Interviewer: The starting design is a nanobody against a bacterial HTH arsR-type domain-containing protein.

The target sequence is: MRKRSLKKELQNEKEVQKCAEEFRVVGDPTRLKICYLLCRHSELSVGEIASAVGVSVSAVSHTLTKLKQAGLVEDRRDFRHVYYRFGSSPFSDLLRKRMQSSL

The starting nanobody is: EVQLVESGGGLVQPGGSLRLSCTASGMSSSLGFMGWYRQAPGNQRELAATILDSDDTYYADSVKGRFTISRDKNTVYLQMNSLKPEDTAVYYCHLLDLAGSPDDLNYWGQGTQVTVSS

Computed backbone of the complex, before any changes:
Amino acid sequence: MRKRSLKKELQNEKEVQKCAEEFRVVGDPTRLKICYLLCRHSELSVGEIASAVGVSVSAVSHTLTKLKQAGLVEDRRDFRHVYYRFGSSPFSDLLRKRMQSSL
Amino acid sequence: EVQLVESGGGLVQPGGSLRLSCTASGMSSSLGFMGWYRQAPGNQRELAATILDSDDTYYADSVKGRFTISRDKNTVYLQMNSLKPEDTAVYYCHLLDLAGSPDDLNYWGQGTQVTVSS
């Protein structure tokens, strides 16, 4: 149920559509859609993100690994699930502010 | 390929000023962070200041009020005033390129030495 709600959130919001048009200019829309979802939700699993963005779990996992290495997100493991959230770094704080002001 | 070219380091007396600059070439857009890390001998590399393409800034507490970061497209500047011996370090230009390659987000300059000594 949350997966379907997240997908609608990405599709129906005027602010998301404006942000997604910026993504098309920049060349990695998957990265920016992931950042958008994590700005609006405290924590999401890799499966929830993949379903919402409409790409494979392996593609989302790869993108999240690169974002983690850059200090933008953090993971938490819960037995068989991996969850992601924005990190607590200065980069995470500034990017969250940037994404929220574009909304 | 993204390349970072730094300039502006040197030797200065305590209380002096220096201005660092760094230009990024090969970026597909200006979306991302540009800034400066520094590394003193025997220490870990630490973030001194960074600026997002929206002009929002961050300063480490140790430099706040003395350092000013600014940006013009793909060139970043660090104005360093009231320099102290504790500011002696190699300063690395840093780019976090949010619009670029999905495989690597971080790019680093070669580093420029700043020495504050009487």

How does it sit?

Designer: Every structure and effect on binding here comes from computation rather than experiment. Numbering is sequential along each chain, with no antibody scheme.

The binder's F33, Y37, L47, T50, H94 and L96 surround F91 on a target helix. In CDR2, D53 forms a salt bridge with target R98. CDR3 hydrogen-bonds through its backbone to target R31 and rests L105 against target K66, L67 and A70.

Interviewer: Take A to S at position 99 with D to A at position 103, both in the binder's CDR3. What happens?

Designer: A99 grazes target V26 and R31, while D103 hydrogen-bonds to target H62 and, through its backbone, K66. The pair is predicted to be strongly deleterious. No reliable pose emerges, so neither replacement can be singled out, and the starting design remains the current lead.

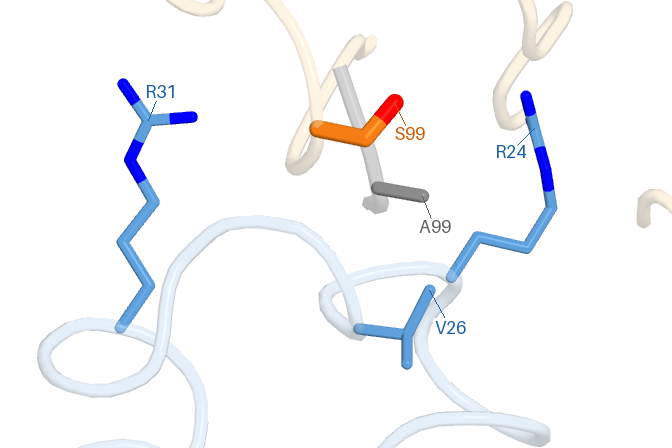
A to S at position 99, with the old side chain gray, the new one orange, and target R24, V26 and R31 blue. Throughout, dashed lines are the polar contacts of just the one model drawn; some don't hold up in repeat predictions, and the text doesn't count them.

Interviewer: What about Y to F at position 58 with A to E at position 99?

Designer: Y58 in CDR2 lies against target P90, and A99 sits beside target V26 and R31. The modelled interface deteriorates sharply, leaving no dependable placement. Glutamate may crowd the target loop, or the tyrosine hydroxyl may matter.

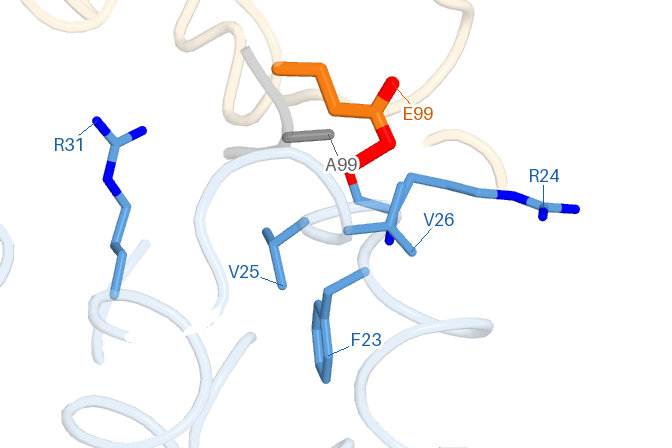
A to E at position 99, with target F23, R24, V25, V26 and R31.

Interviewer: And F to R at position 33 with A to F at position 99?

Designer: F33 in CDR1 contacts target F91 and L94, while A99 skims target V26 and R31. This variant is predicted to be very harmful. Its pose is uncertain, but burying a charge among hydrophobic residues is a plausible cost.

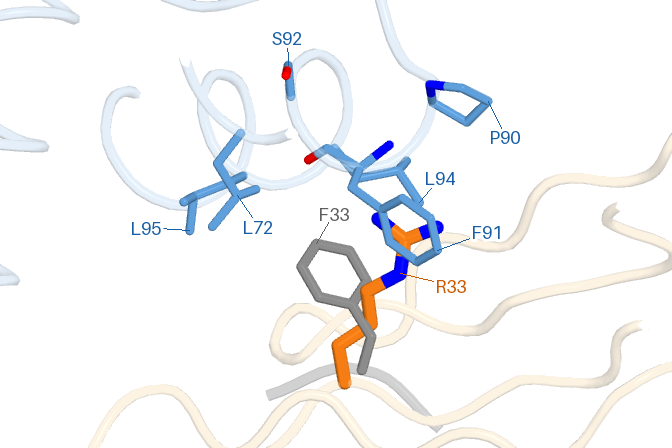
F to R at position 33, overlaid on the earlier pose, with target L72, P90, F91, L94 and L95.

Interviewer: How does L to K at position 52 fare with L to D at position 96?

Designer: L52 in CDR2 touches target L94 and R98, and L96 in CDR3 touches target L72 and F91. The modelled interface deteriorates. The binder sits differently, with K52 hydrogen-bonding to the backbone of target Q69 and D96 forming a salt bridge with target K66. These polar contacts apparently cannot repay the lost leucine packing.

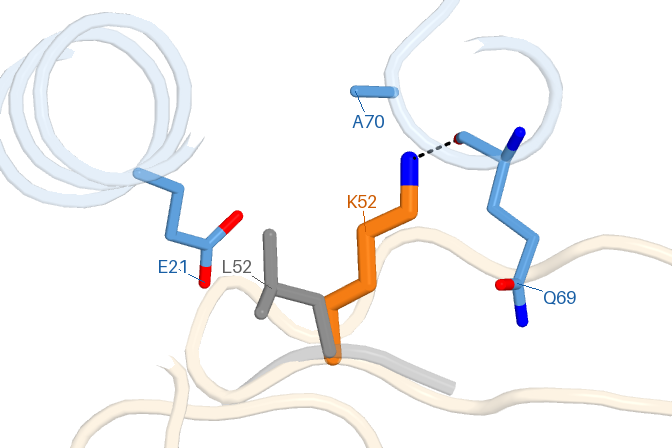
L to K at position 52, with the old binder overlaid on the new pose, beside target E21, Q69 and A70.

Interviewer: Consider L to W at position 96 with P to D at position 102.

Designer: L96 meets target L72 and F91, while P102, also in CDR3, brushes target D28, R31, H62 and K66. The combination is predicted to be highly deleterious, and yields no trustworthy pose. Tryptophan may be too large for the leucine's space.

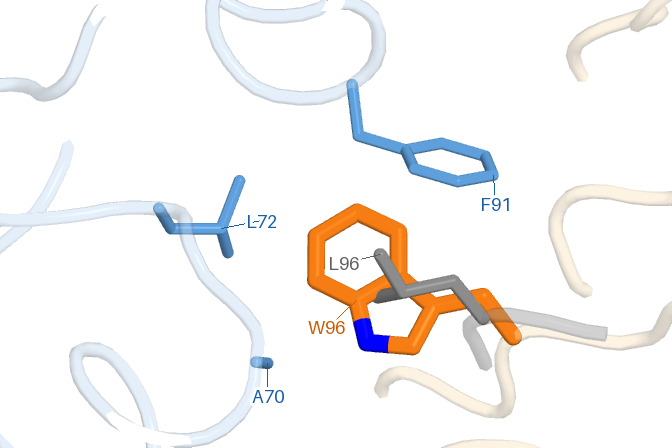
L to W at position 96, with target A70, L72 and F91.

Interviewer: What of S to E at position 29 with A to G at position 99?

Designer: S29 in CDR1 has no consistent target contact, and A99 grazes target V26 and R31. The pair is predicted to be beneficial, and this variant becomes the current lead. E29 lightly touches target V26, while G99 brushes target G27, D28 and R31. Glycine may let CDR3 settle closer, though such faint contacts explain little, and either replacement could be responsible.

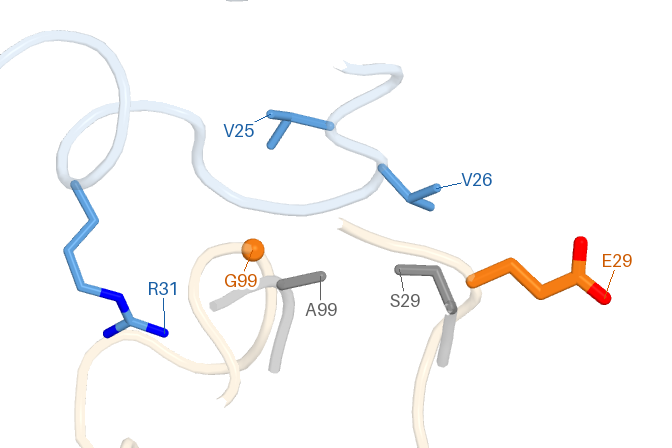
A to G at position 99 and S to E at position 29, with target V25, V26 and R31.

Interviewer: Carrying those forward, what about Y to N at position 58 with S to R at position 101?

Designer: Y58 covers target P90, and the backbone of S101 in CDR3 hydrogen-bonds to target R31. The modelled interface deteriorates greatly, with no clear pose. Asparagine may forfeit ring packing against proline, while arginine could repel target R31.

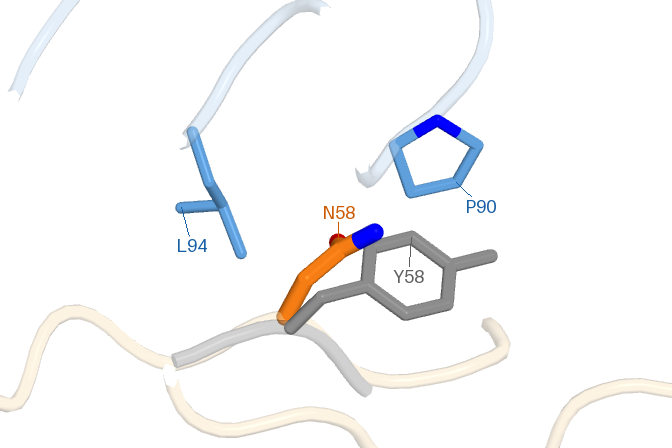
Y to N at position 58, overlaid on the earlier pose, with target P90 and L94.

Interviewer: And F to L at position 33 with D to V at position 103?

Designer: In the current lead, F33 contacts target F91, L94 and L95, while D103 only skims target H62 and K66. These replacements are predicted to be very harmful. The placement is unresolved, but leucine may fill the hydrophobic patch less completely.

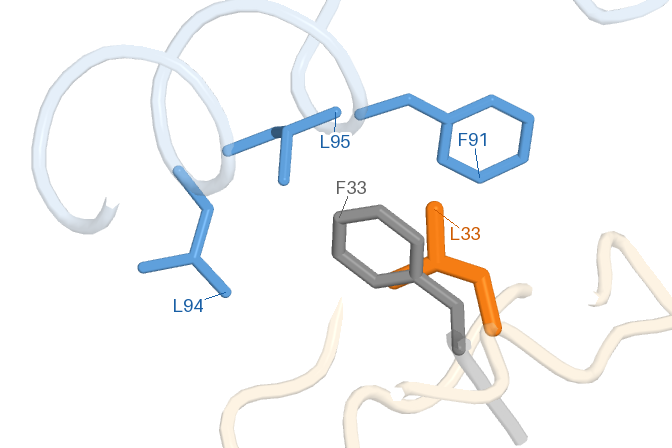
F to L at position 33, with target F91, L94 and L95.

Interviewer: What follows from D to K at position 56 with S to W at position 101?

Designer: D56 in CDR2 forms a salt bridge with target K97, and the S101 backbone bonds to target R31. The variant is predicted to be strongly deleterious, with no credible pose. Lysine would put like charges together, and tryptophan may crowd CDR3.

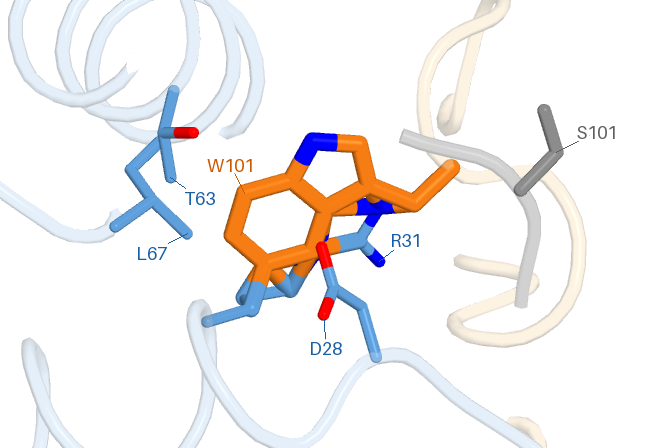
S to W at position 101, with target D28, R31, T63 and L67.

Interviewer: Take F to W at position 33 with G to D at position 99.

Designer: F33 nestles against target F91, L94 and L95, and G99 brushes target G27, D28 and R31. Here the modelled interface deteriorates severely. Without a settled pose I can only infer that the larger ring fits poorly, or that aspartate is unwelcome near target D28.

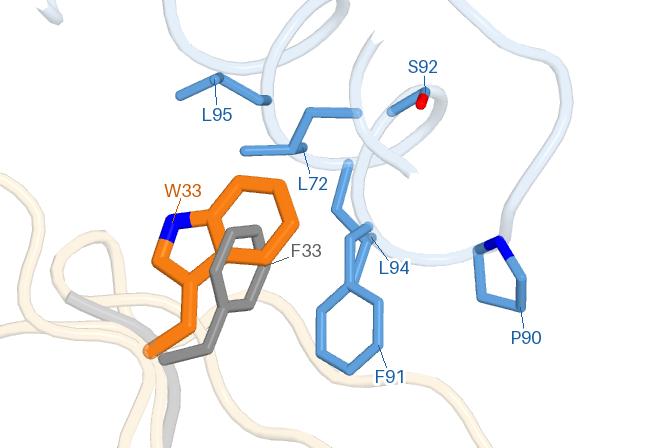
F to W at position 33, overlaid on the earlier pose, with target L72, P90, F91, L94 and L95.

Interviewer: How about D to S at position 97 with L to Y at position 98?

Designer: Both original CDR3 residues bond to target R31 through their backbones, and L98 also contacts target L32 and L95. The pair is predicted to be highly harmful, and new contacts cannot be assigned. Tyrosine may not fit, or losing aspartate may reshape the loop.

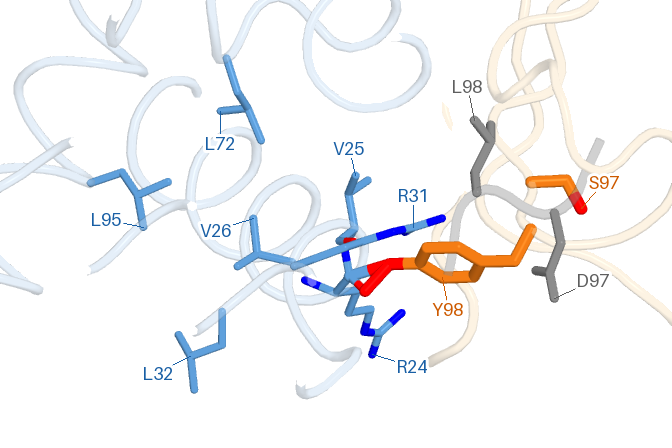
L to Y at position 98 and D to S at position 97, with target V26, R31, L32, L72 and L95.

Interviewer: And Y to H at position 58 with S to G at position 101?

Designer: Y58 rests on target P90, and S101 offers its backbone to target R31. The modelled interface deteriorates steeply, leaving the orientation uncertain. Histidine may cover proline less well, and glycine could loosen CDR3.

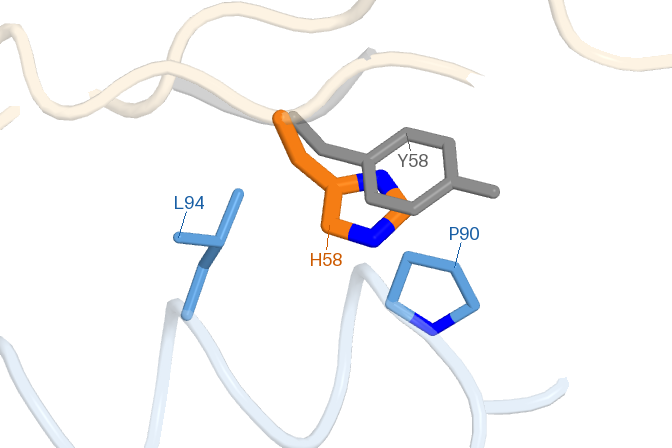
Y to H at position 58, overlaid on the earlier pose, with target P90 and L94.

Interviewer: What does T to F at position 50 do alongside G to E at position 100?

Designer: T50 in CDR2 touches target F91, and G100 in CDR3 grazes target R31. Together the replacements are predicted to be severely deleterious. No convincing pose appears, perhaps because both add bulk where room is limited.

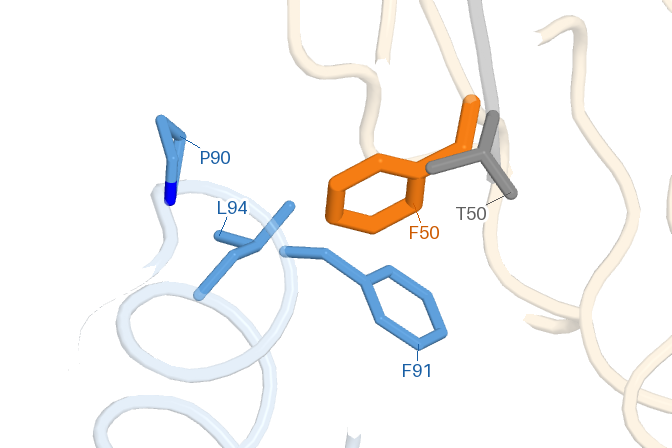
T to F at position 50, with target P90, F91 and L94.

Interviewer: Consider T to H at position 57 with D to L at position 103.

Designer: T57 in CDR2 skims target L94, as D103 does target H62 and K66. This is predicted to be harmful, so the current lead stands. H57 keeps the faint contact, and the L103 backbone hydrogen-bonds to target K66. Losing a negative charge near that lysine may be the cost, though the contacts do not settle it.

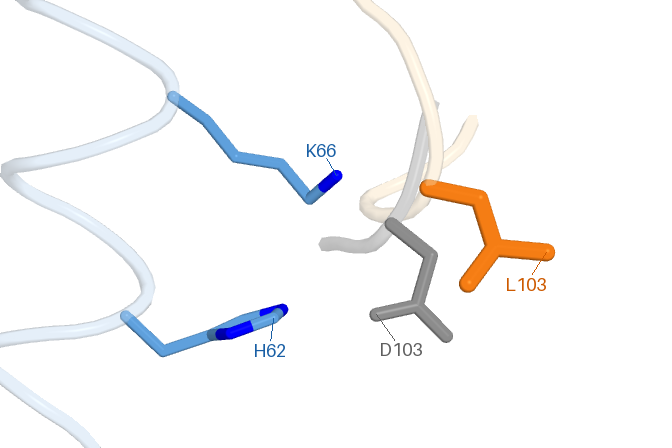
D to L at position 103, with target H62 and K66.

Interviewer: What about L to F at both positions 31 and 98?

Designer: L31 in CDR1 lies against target F23 and L32. L98 contacts target L32 and L95, and its backbone bonds to target R31. The modelled interface deteriorates drastically, with no reliable arrangement. Rigid rings may fit this surface less well than branched leucines.

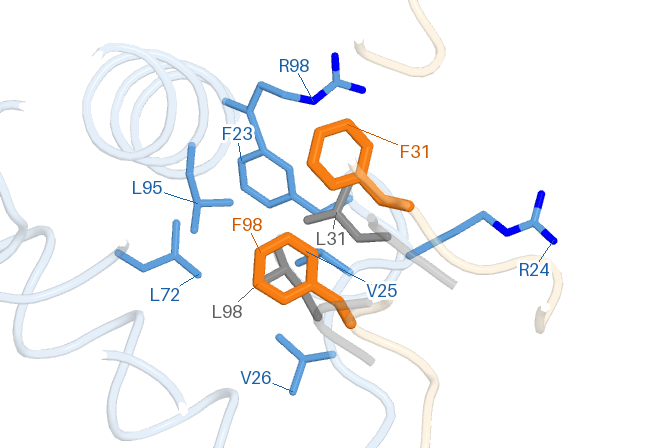
L to F at positions 31 and 98, with target F23, V26, L72, L95 and R98.

Interviewer: And S to N at position 28 with P to S at position 102?

Designer: S28 in CDR1 makes no lasting target contact. P102 rests against target D28 and bonds through its backbone to target R31. The pair is predicted to be helpful, and both replacements are kept.

N28 still has no steady partner, and S102 retains the backbone bond. Elsewhere, binder L31 and G99 gain backbone-to-backbone hydrogen bonds with target F23 and V26 respectively, and L98 reaches target L72. Binder D97 and S101 lose their bonds to target R31. Removing proline may let CDR3 resettle, but neither replacement is tested alone.

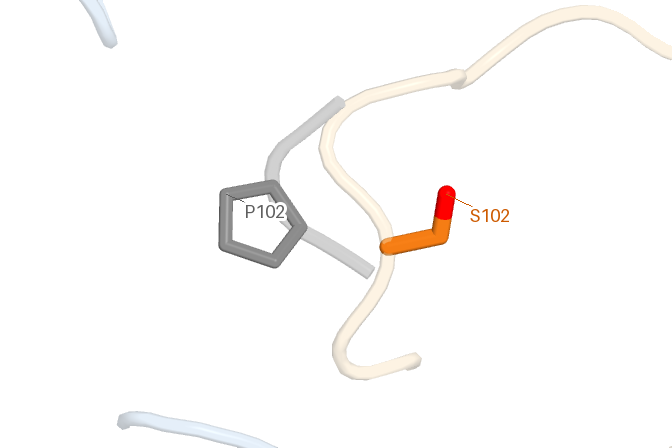
P to S at position 102, with the old binder overlaid on the new pose and no target residue near enough to draw.

Interviewer: Which design comes out best overall?

Designer: The one carrying N28, E29, G99 and S102: EVQLVESGGGLVQPGGSLRLSCTASGMNESLGFMGWYRQAPGNQRELAATILDSDDTYYADSVKGRFTISRDKNTVYLQMNSLKPEDTAVYYCHLLDLGGSSDDLNYWGQGTQVTVSS

Its modelled interface improves greatly on the start, although confidence in that interface is moderate. Here binder E29 forms a salt bridge with target R24.

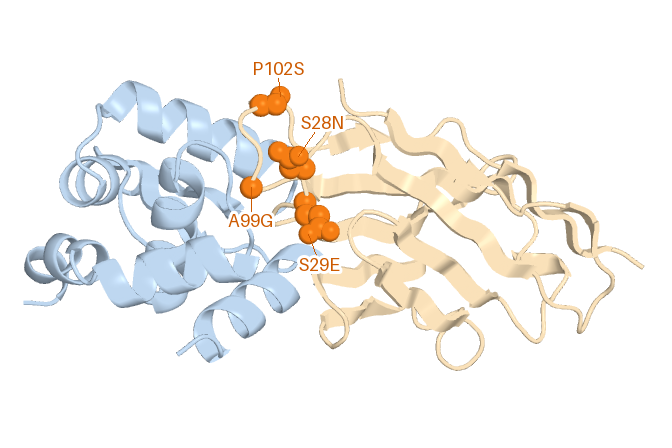
The final complex, with the target pale blue, the binder pale orange and side chains that differ from the start as orange spheres.

Interviewer: So what does this target want from a binder?

Designer: The predictions favor a snug, largely hydrophobic cradle around target F91, built from binder F33, Y37, L47, T50, H94 and L96, with tyrosine at 58 against target P90. Leucines at binder positions 31, 98 and 105 extend the packing. Acidic residues at 29, 53 and 103 suit target R24, R98 and H62 respectively. Small CDR3 residues, G99, G100 and S102, present their backbones to target V26 and R31.

Because the replacements come in pairs, individual warnings are tentative. Still, the predictions disfavor charges or larger rings in the cradle, aromatic residues in place of the packing leucines, removal of the acid at 103, and bulky side chains at binder positions 99 to 101.